Biochemist: The target is an Lrp/AsnC family transcriptional regulator from Bacillota, and the starting design is an 89-residue minibinder.

Target sequence: MNKEFQMKLLSLIERDSKLSEAELAQMLACDTASVHAALTELENDQVICGYHTLINWDKVDPDSVTALVELRVTPQGGDGYNKIAEVIYQYPEVESLYLMSGAYDFLVMLREKNLKAISMFVSEKLAALDEVQSTTTYFTLIKYKEQGFPYMAPKKDRRMVVTP

Starting binder sequence: GEIRFRAPELALRADAAGDNREARRIIDLLRWVEEHSDDDLRIVVYLLDDGSFRLVIEYIHTNKKTGKETPIRVVLGFRPEVFAALVRH

In silico complex, binder last:
């Protein structure tokens, strides 16, 4: 697959994954079969890892809570960080997991039905792991933007250039 | 500034929180932590320069299977009216 074509295709679907293969073909000046084959290849190669809908859960369930958890760990053996990560990311409550280069080792993003549920998960699932030395939890007050998408509509008052 | 609370003091204020949903949720969390922590539970409220409040909860979680002890720290921000509901008697 041509690298320039791949970059253009990925850029388009990153901005709008609901574009049809026909629409993508028109934008890329190729046939729909070529778009379909490219998407299939990118999915098979895990270049496209999946498709996700960003939901403003604050509008759906205002009681739900998002938390940021900092973990400090003592890895066991040479593959120790990856081993810890493989346990943690399997929990459905975990929305994000990152290995960090700073004062703590892992950043965990969680979503739960209430504050109590976050603390129960952290205590019973994360703090219980032998490798976890300590945890610190912060709660998200307002979510403004995630994965490039604002949770608040952008201001639409941009002046059109009027040409009579 | 720093305002310290003992866990039993906050638990006694649960009924006083009444209508404030946010204060009730914080009290429910604190009750759960008190029931699942050792005698080393600390609860501190800080008044920040911008007039907001920060609740810091510190305790030790003990894994019932292994006996492992893990320090837990929880930081929660809240508005002045939530604080008033938490301390009202």
């Amino acid at each position: 697959m041509n690298k320039e074509f791949q970059m253009k295709l990925l850029s388009l679907i990153e901005r709008d994954s609901k574009l049809s293969e026909a629409e993508l073909a028109q934008m890329l000046a190729c046939d729909t079969a070529s778009v379909h084959a490219a998407l299939t290849e990118l999915e098979n190669d895990q270049v496209i890892c999946g498709y996700h809908t960003l939901i403003n859960w604050d509008k759906v369930d205002p009681d739900s809570v998002t938390a940021l958890v900092e973990l400090r760990v003592t890895p066991q053996g040479g593959d120790g960080y990856n081993k810890i990560a493989e346990v943690i990311y399997q929990y459905p409550e975990v929305e994000s997991l990152y290995l960090m280069s700073g004062a703590y080792d892992f950043l965990v993003m969680l979503r739960e039905k209430n504050l109590k549920a976050i603390s129960m998960f952290v205590s019973e699932k994360l703090a219980a792991l032998d490798e976890v030395q300590s945890t610190t939890t912060y709660f998200t007050l307002i979510k403004y933007k995630e994965q490039g998408f604002p949770y608040m509509a952008p201001k639409k008052d941009r002046r059109m250039v009027v040409t009579p | 500034g720093e305002i310290r609370f003992r866990a039993p003091e906050l638990a006694l204020r649960a009924d006083a929180a009444g209508d404030n949903r946010e204060a009730r949720r914080i009290i429910d969390l604190l009750r759960w932590v008190e029931e699942h922590s050792d005698d080393d539970l600390r609860i501190v409220v800080y008044l920040l320069d911008d007039g907001s409040f920060r609740l810091v909860i510190e305790y030790i979680h003990t894994n019932k299977k292994t006996g492992k002890e893990t320090p837990i720290r929880v930081v929660l921000g809240f508005r002045p009216e939530v604080f008033a509901a938490l301390v009202r008697h």

How does the binder sit on the target?

Structural biologist: Everything said here about structure and binding comes from computed predictions, not measurements. The binder's third strand pairs with a target strand, backbone to backbone, at target T135 and T137. Binder K68 and T70 hydrogen-bond to the backbone around target A127. The binder's second helix lays L29 and W32 against the target helix bearing L115 and M120, while its second strand reaches target S123 and A128.

Biochemist: Round one mutates the binder's second helix with L29T. What happens?

Structural biologist: It is predicted to diminish binding. Binder L29 rests against target L115, and the variant has no reliable placement. Threonine is shorter and more polar, so it probably covers that leucine poorly. The starting design remains the running best.

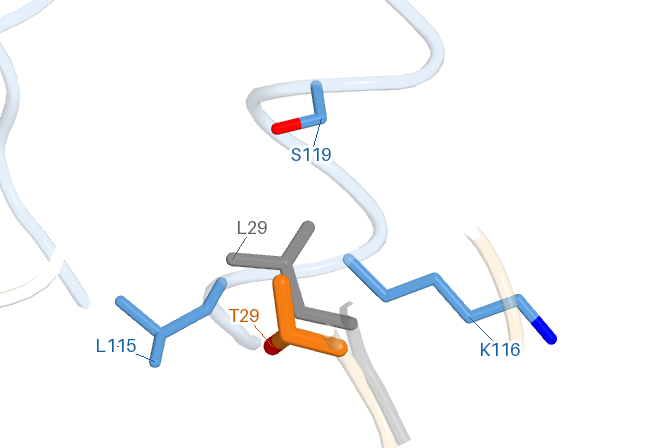
L29T, overlaid on the earlier pose near target L115, K116 and S119, with the old side chain gray, the new one orange and target residues blue. Only one of the repeated predictions is pictured each time, with dashes for its possible hydrogen bonds; the discussion ignores those that don't recur across predictions.

Biochemist: What about W32F, Y59H and K68H in round two?

Structural biologist: Predicted binding diminishes sharply, so they are dropped. Binder W32 covers target K116, S119 and M120, Y59 hydrogen-bonds to target S123, and K68 bonds to the backbone of target A127, L129 and V132. Each replacement has less reach, but without a trustworthy pose I cannot apportion the loss.

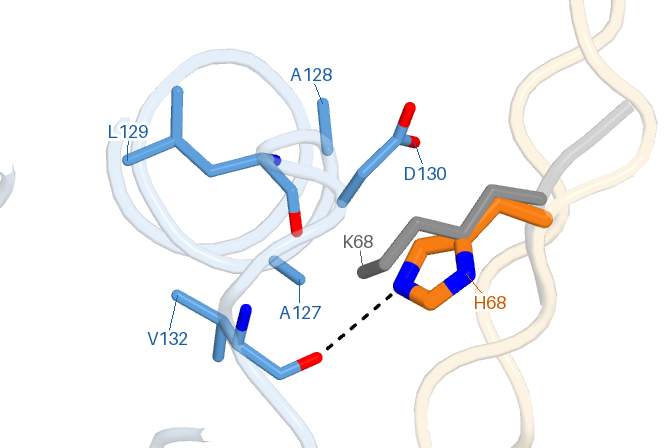
K68H beside target A127, L129, D130 and V132.

Biochemist: Round three combines L29Q, T70V, V74L and V75W.

Structural biologist: That set is predicted to diminish binding and is discarded. The variant's placement is uncertain. Glutamine would put a polar group by target L115, valine removes a hydroxyl near target A127, and the larger strand residues might crowd target Y138 and F139. Any of these could contribute.

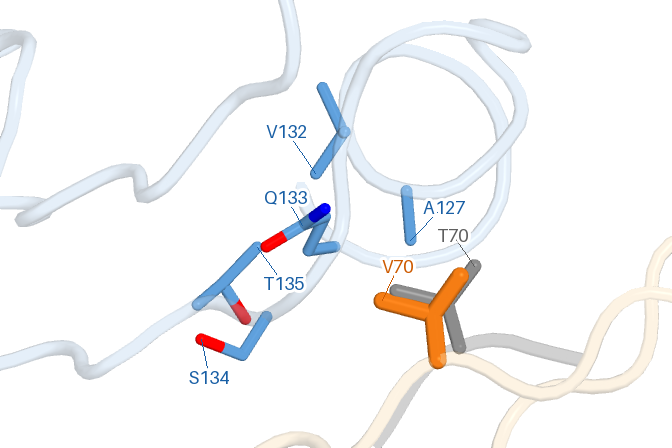
T70V with target A127 and V132 through T135.

Biochemist: And I72E alone, in round four?

Structural biologist: This mutation is predicted to boost binding, and it enters the running best. On the third strand, isoleucine leans on target A127, whereas glutamate lies against target S123 and hydrogen-bonds to it. Binder V75 also gains a backbone bond with target F139, although binder H61 and N63 lose their bonds to the target backbone. A polar partner for the serine and longer strand pairing plausibly outweigh those losses.

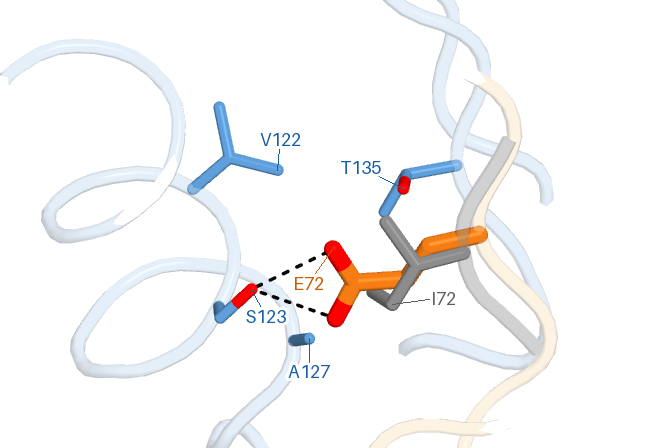
I72E among target V122, S123, A127 and T135.

Biochemist: What does R25S do in round five?

Structural biologist: Predicted binding is essentially unchanged, so the running best stands. Binder R25, on the second helix, forms a salt bridge and a hydrogen bond with target D63, while serine only grazes target N114 and L115. Those arginine contacts appear dispensable here.

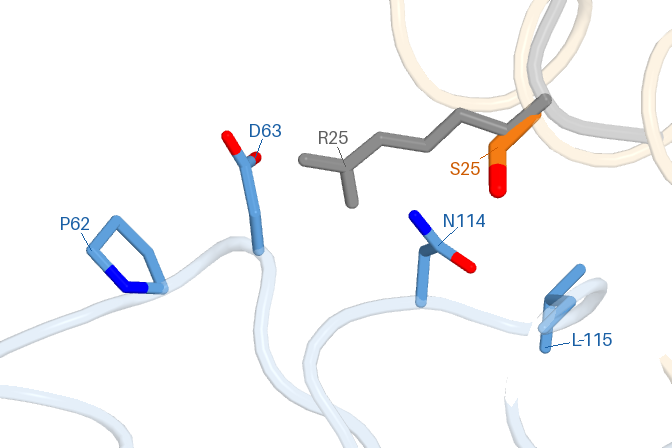
R25S near target P62, D63, N114 and L115.

Biochemist: Round six changes its neighbour, with I26T.

Structural biologist: That is expected to diminish binding, and I26 stays. Both side chains merely brush target L115, so direct contact explains little. The backbone bond between binder V75 and target F139 disappears, perhaps because altered helix packing shifts the strand.

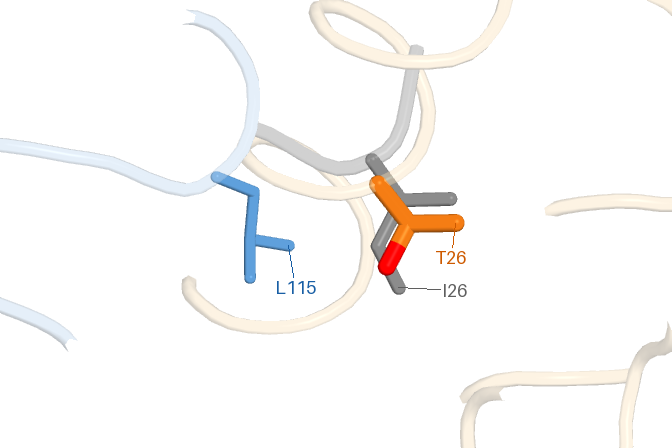
I26T next to target L115.

Biochemist: How do R21K, K68R, L76F and F78M fare in round seven?

Structural biologist: They are predicted to diminish binding greatly and are set aside. Binder position 21 loses its salt bridge to target D63, and position 78 has no lasting contact either way. R68 adds a bond to the backbone of target D130, and F76 reaches target L115 as well as F139. Yet the bond from binder V75 to target F139 goes, so the extra bulk may disturb the strand pairing.

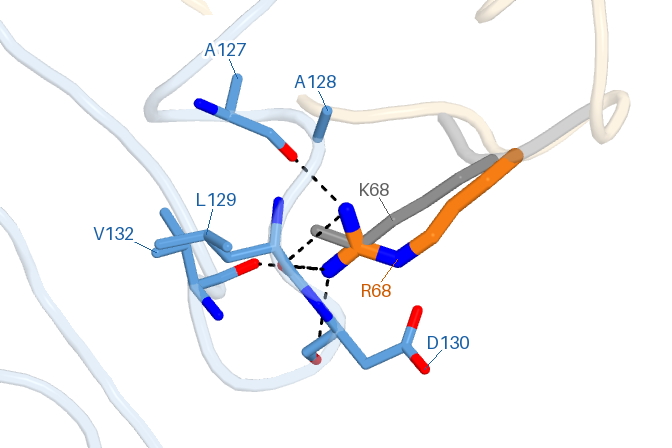
K68R alongside target A127, L129, D130 and V132.

Biochemist: Round eight is N63F, on the binder's second strand.

Structural biologist: Modelled binding holds about level, and the mutation is not kept. Asparagine scarcely reaches target A128, while phenylalanine lies across target S123, A127 and A128. Binder H61 loses its contact with target S123, however, so the ring may simply trade one contact for another.

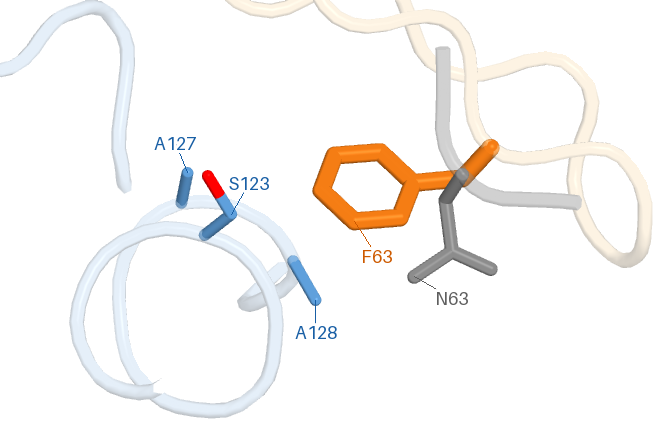
N63F with target S123, A127 and A128.

Biochemist: What comes of E9Q, R21K, R25S and H61Y in round nine?

Structural biologist: Together they are predicted to boost binding, and all four join E72 in the running best. Binder Y61 rests on target S123 as histidine does, and position 9 makes no persistent contact. Both arginine salt bridges to target D63 go, leaving K21 just skimming it and S25 skimming target N114 and L115. Tyrosine's larger ring may fit better, but the contacts do not explain the gain.

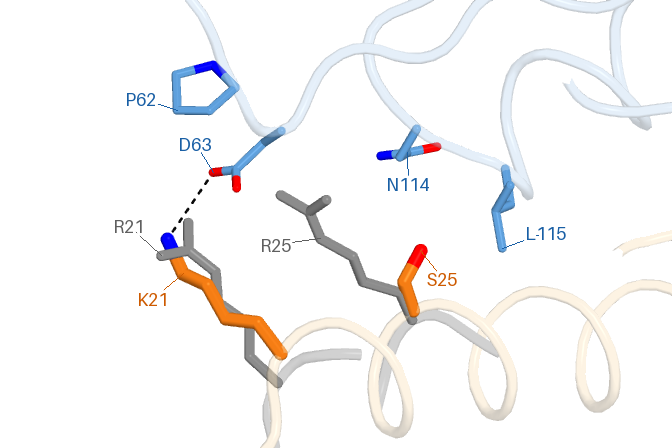
R25S and R21K near target P62, D63, N114 and L115.

Biochemist: Round ten brings Y61D, K68R, T70S and E72Y.

Structural biologist: A steep fall in binding is predicted, and the set is dropped. No dependable pose emerges. In the running best, Y61 and E72 meet target S123, while K68 and T70 hold the backbone around target A127. Replacing glutamate with a bulky ring could spoil the serine contact, though all four positions change at once.

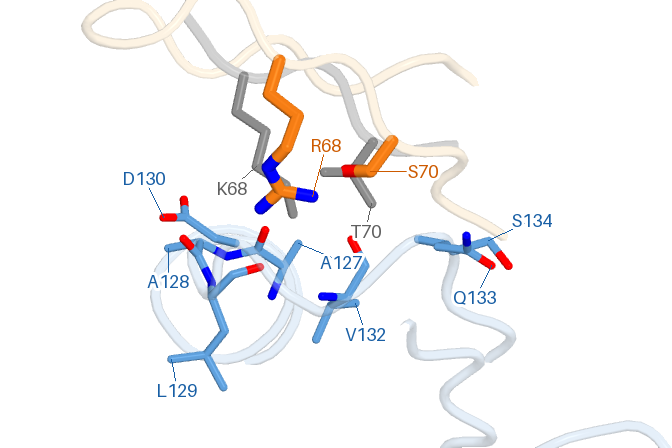
K68R and T70S, overlaid on the earlier pose near target A127 through D130 and V132 through S134.

Biochemist: And I27L, Y59F and R79S in round eleven?

Structural biologist: These are predicted to boost binding, so the running best takes all three. Binder position 59 gives up its hydrogen bond to target S123 and keeps only a glancing contact. Positions 27 and 79 have no consistent target contact before or after. With binder E72 already bonding to that serine, the tyrosine hydroxyl may be redundant, but the source of the improvement is unclear.

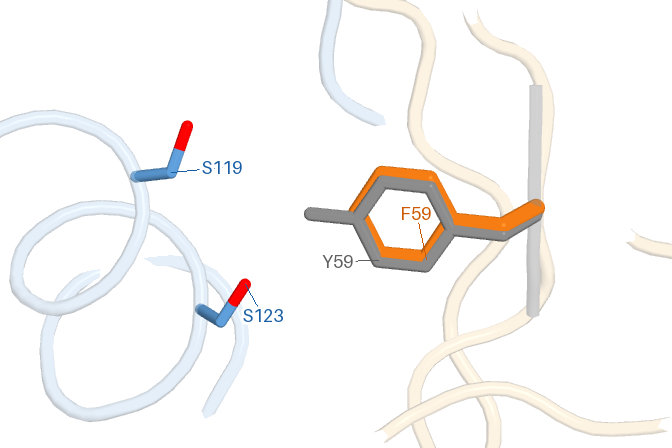
Y59F beside target S119 and S123.

Biochemist: Round twelve tries W32F, V33A and F53W.

Structural biologist: Binding is predicted to diminish, so none carries forward. Binder F32 touches the same target residues as tryptophan, namely K116, S119, M120 and S123, and positions 33 and 53 stay out of regular contact. The smaller ring may cover the helix less fully, or the other mutations may unsettle the binder's fold.

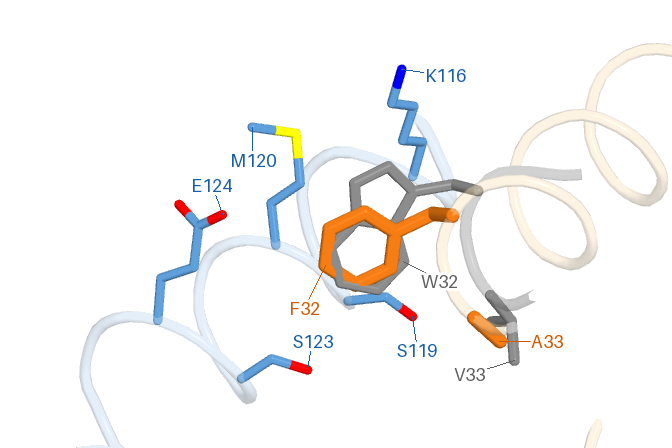
W32F and V33A with target K116, S119, M120, S123 and E124.

Biochemist: What about I26F, K68R and L76P in round thirteen?

Structural biologist: They diminish predicted binding severely and are rejected. Binder R68 keeps its bonds to the target backbone and adds a salt bridge to target D130, while position 26 still only brushes target L115. Position 76 nearly loses contact with target F139. Proline lacks a backbone NH and suits strands poorly, making it a plausible but unproven cause.

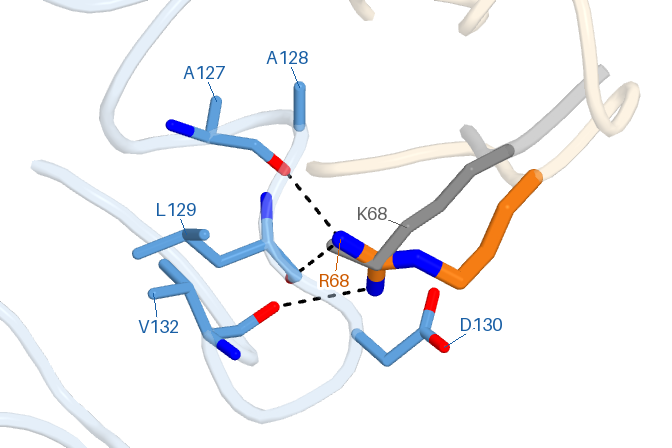
K68R near target A127, L129, D130 and V132.

Biochemist: Round fourteen has K21R, S25M, Y61H and R73I.

Structural biologist: The combination is predicted to diminish binding substantially, leaving the running best as it is. Binder position 21 bridges to target D63 with either side chain, M25 settles against target N114 and L115, and H61 adds a bond to the backbone of target S123. I73 preserves the strand pairing but loses arginine's hydrogen bond to target T136. That loss may matter, although the contacts hardly account for so large a drop.

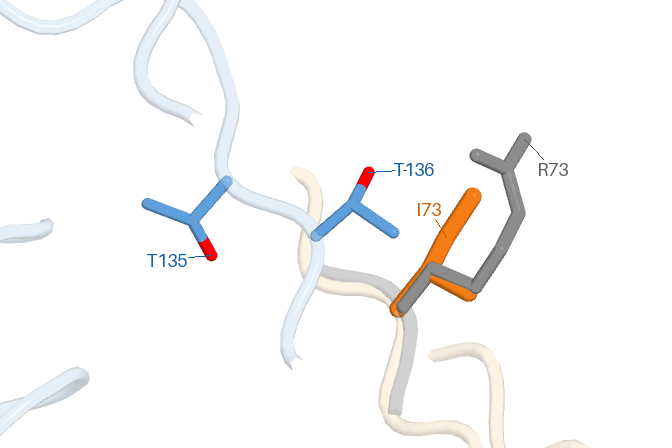
R73I beside target T135 and T136.

Biochemist: How about F59N, E72N, R73P and L76R in round fifteen?

Structural biologist: Expected binding diminishes drastically, and these are dropped too. The variant cannot be placed with confidence. Proline at binder position 73 cannot donate the backbone hydrogen bond used in strand pairing, and R76 would put a charge against target F139. The asparagines also alter two neighbours of target S123, so several causes are possible.

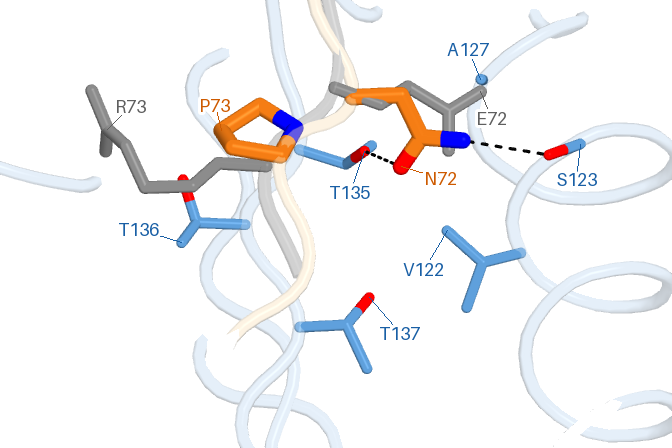
R73P and E72N with target S123, A127 and T135 through T137.

Biochemist: Round sixteen combines W32F, Y61H and R73S.

Structural biologist: The trio is predicted to diminish binding and is not adopted. Binder F32 no longer reaches target S123, though H61 still does. S73 keeps the backbone pairing but lacks the hydrogen bond to target T136. Contacts gained around target A127 through L129 apparently fail to compensate for the smaller side chains.

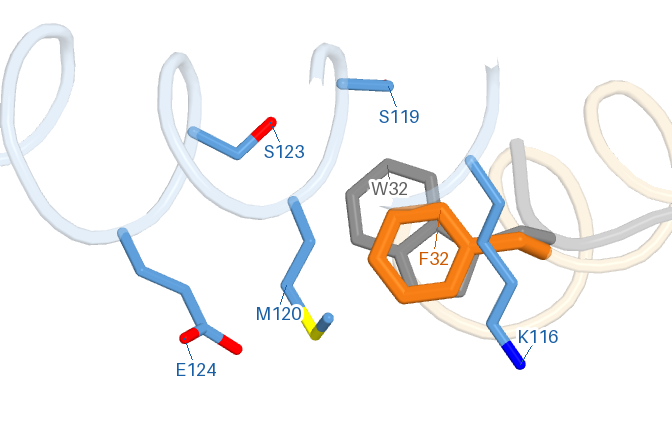
W32F near target K116, S119, M120, S123 and E124.

Biochemist: And V45A in round seventeen?

Structural biologist: It leaves predicted binding about the same, so V45 stays. Neither residue at this first-strand position steadily touches the target. Binder L29 picks up a contact with target K116, without evident benefit.

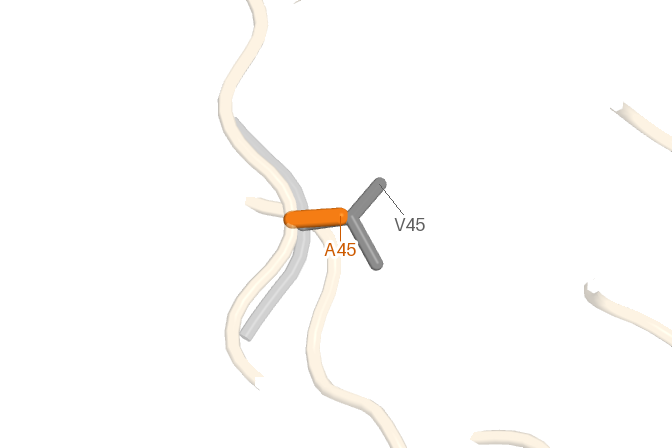
V45A, with no target residue close enough to be drawn.

Biochemist: Which design is best overall?

Structural biologist: The one from round eleven, carrying E9Q, R21K, R25S, I27L, Y59F, H61Y, I72E and R79S. Together these are predicted to boost binding greatly over the start, with a confidently modelled interface.

Final binder sequence: GEIRFRAPQLALRADAAGDNKEARSILDLLRWVEEHSDDDLRIVVYLLDDGSFRLVIEFIYTNKKTGKETPERVVLGFSPEVFAALVRH

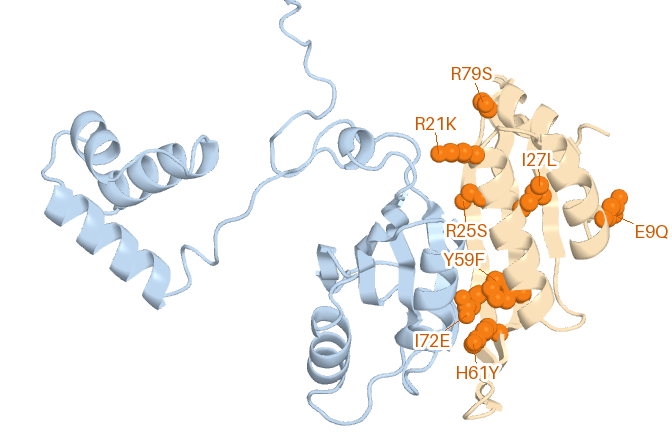
The whole final complex, with the target pale blue, the binder pale orange and side chains that differ from the start as orange spheres.

Biochemist: So what does this target want from a binder?

Structural biologist: The predictions favor a strand whose backbone, at binder positions 71, 73 and 75, pairs with target T135, T137 and F139. Along it, they favor hydrophobic V74, V75 and L76 against target Y138 and F139, and a long hydrogen-bonding side chain, R73, at target T136. Glutamate at binder position 72, partnering target S123, is the only gain traced to a single mutation. Nearby, aromatic Y61 rests on that serine, while K68 and T70 supply hydrogen bonds to the backbone around target A127.

On the binder's helix, they favor hydrophobic I26 and L29 near target L115 and the broad W32 ring over target K116, S119, M120 and S123. Binder K21 bridges to target D63, though a second bridge from position 25 seems unnecessary.

They disfavor threonine at binder positions 26 and 29. With less certainty, because these mutations come only in groups, they also disfavor proline at 73 or 76, a smaller ring at 32, and replacing K68, R73 or L76. Extra contacts alone do not reliably boost predicted binding.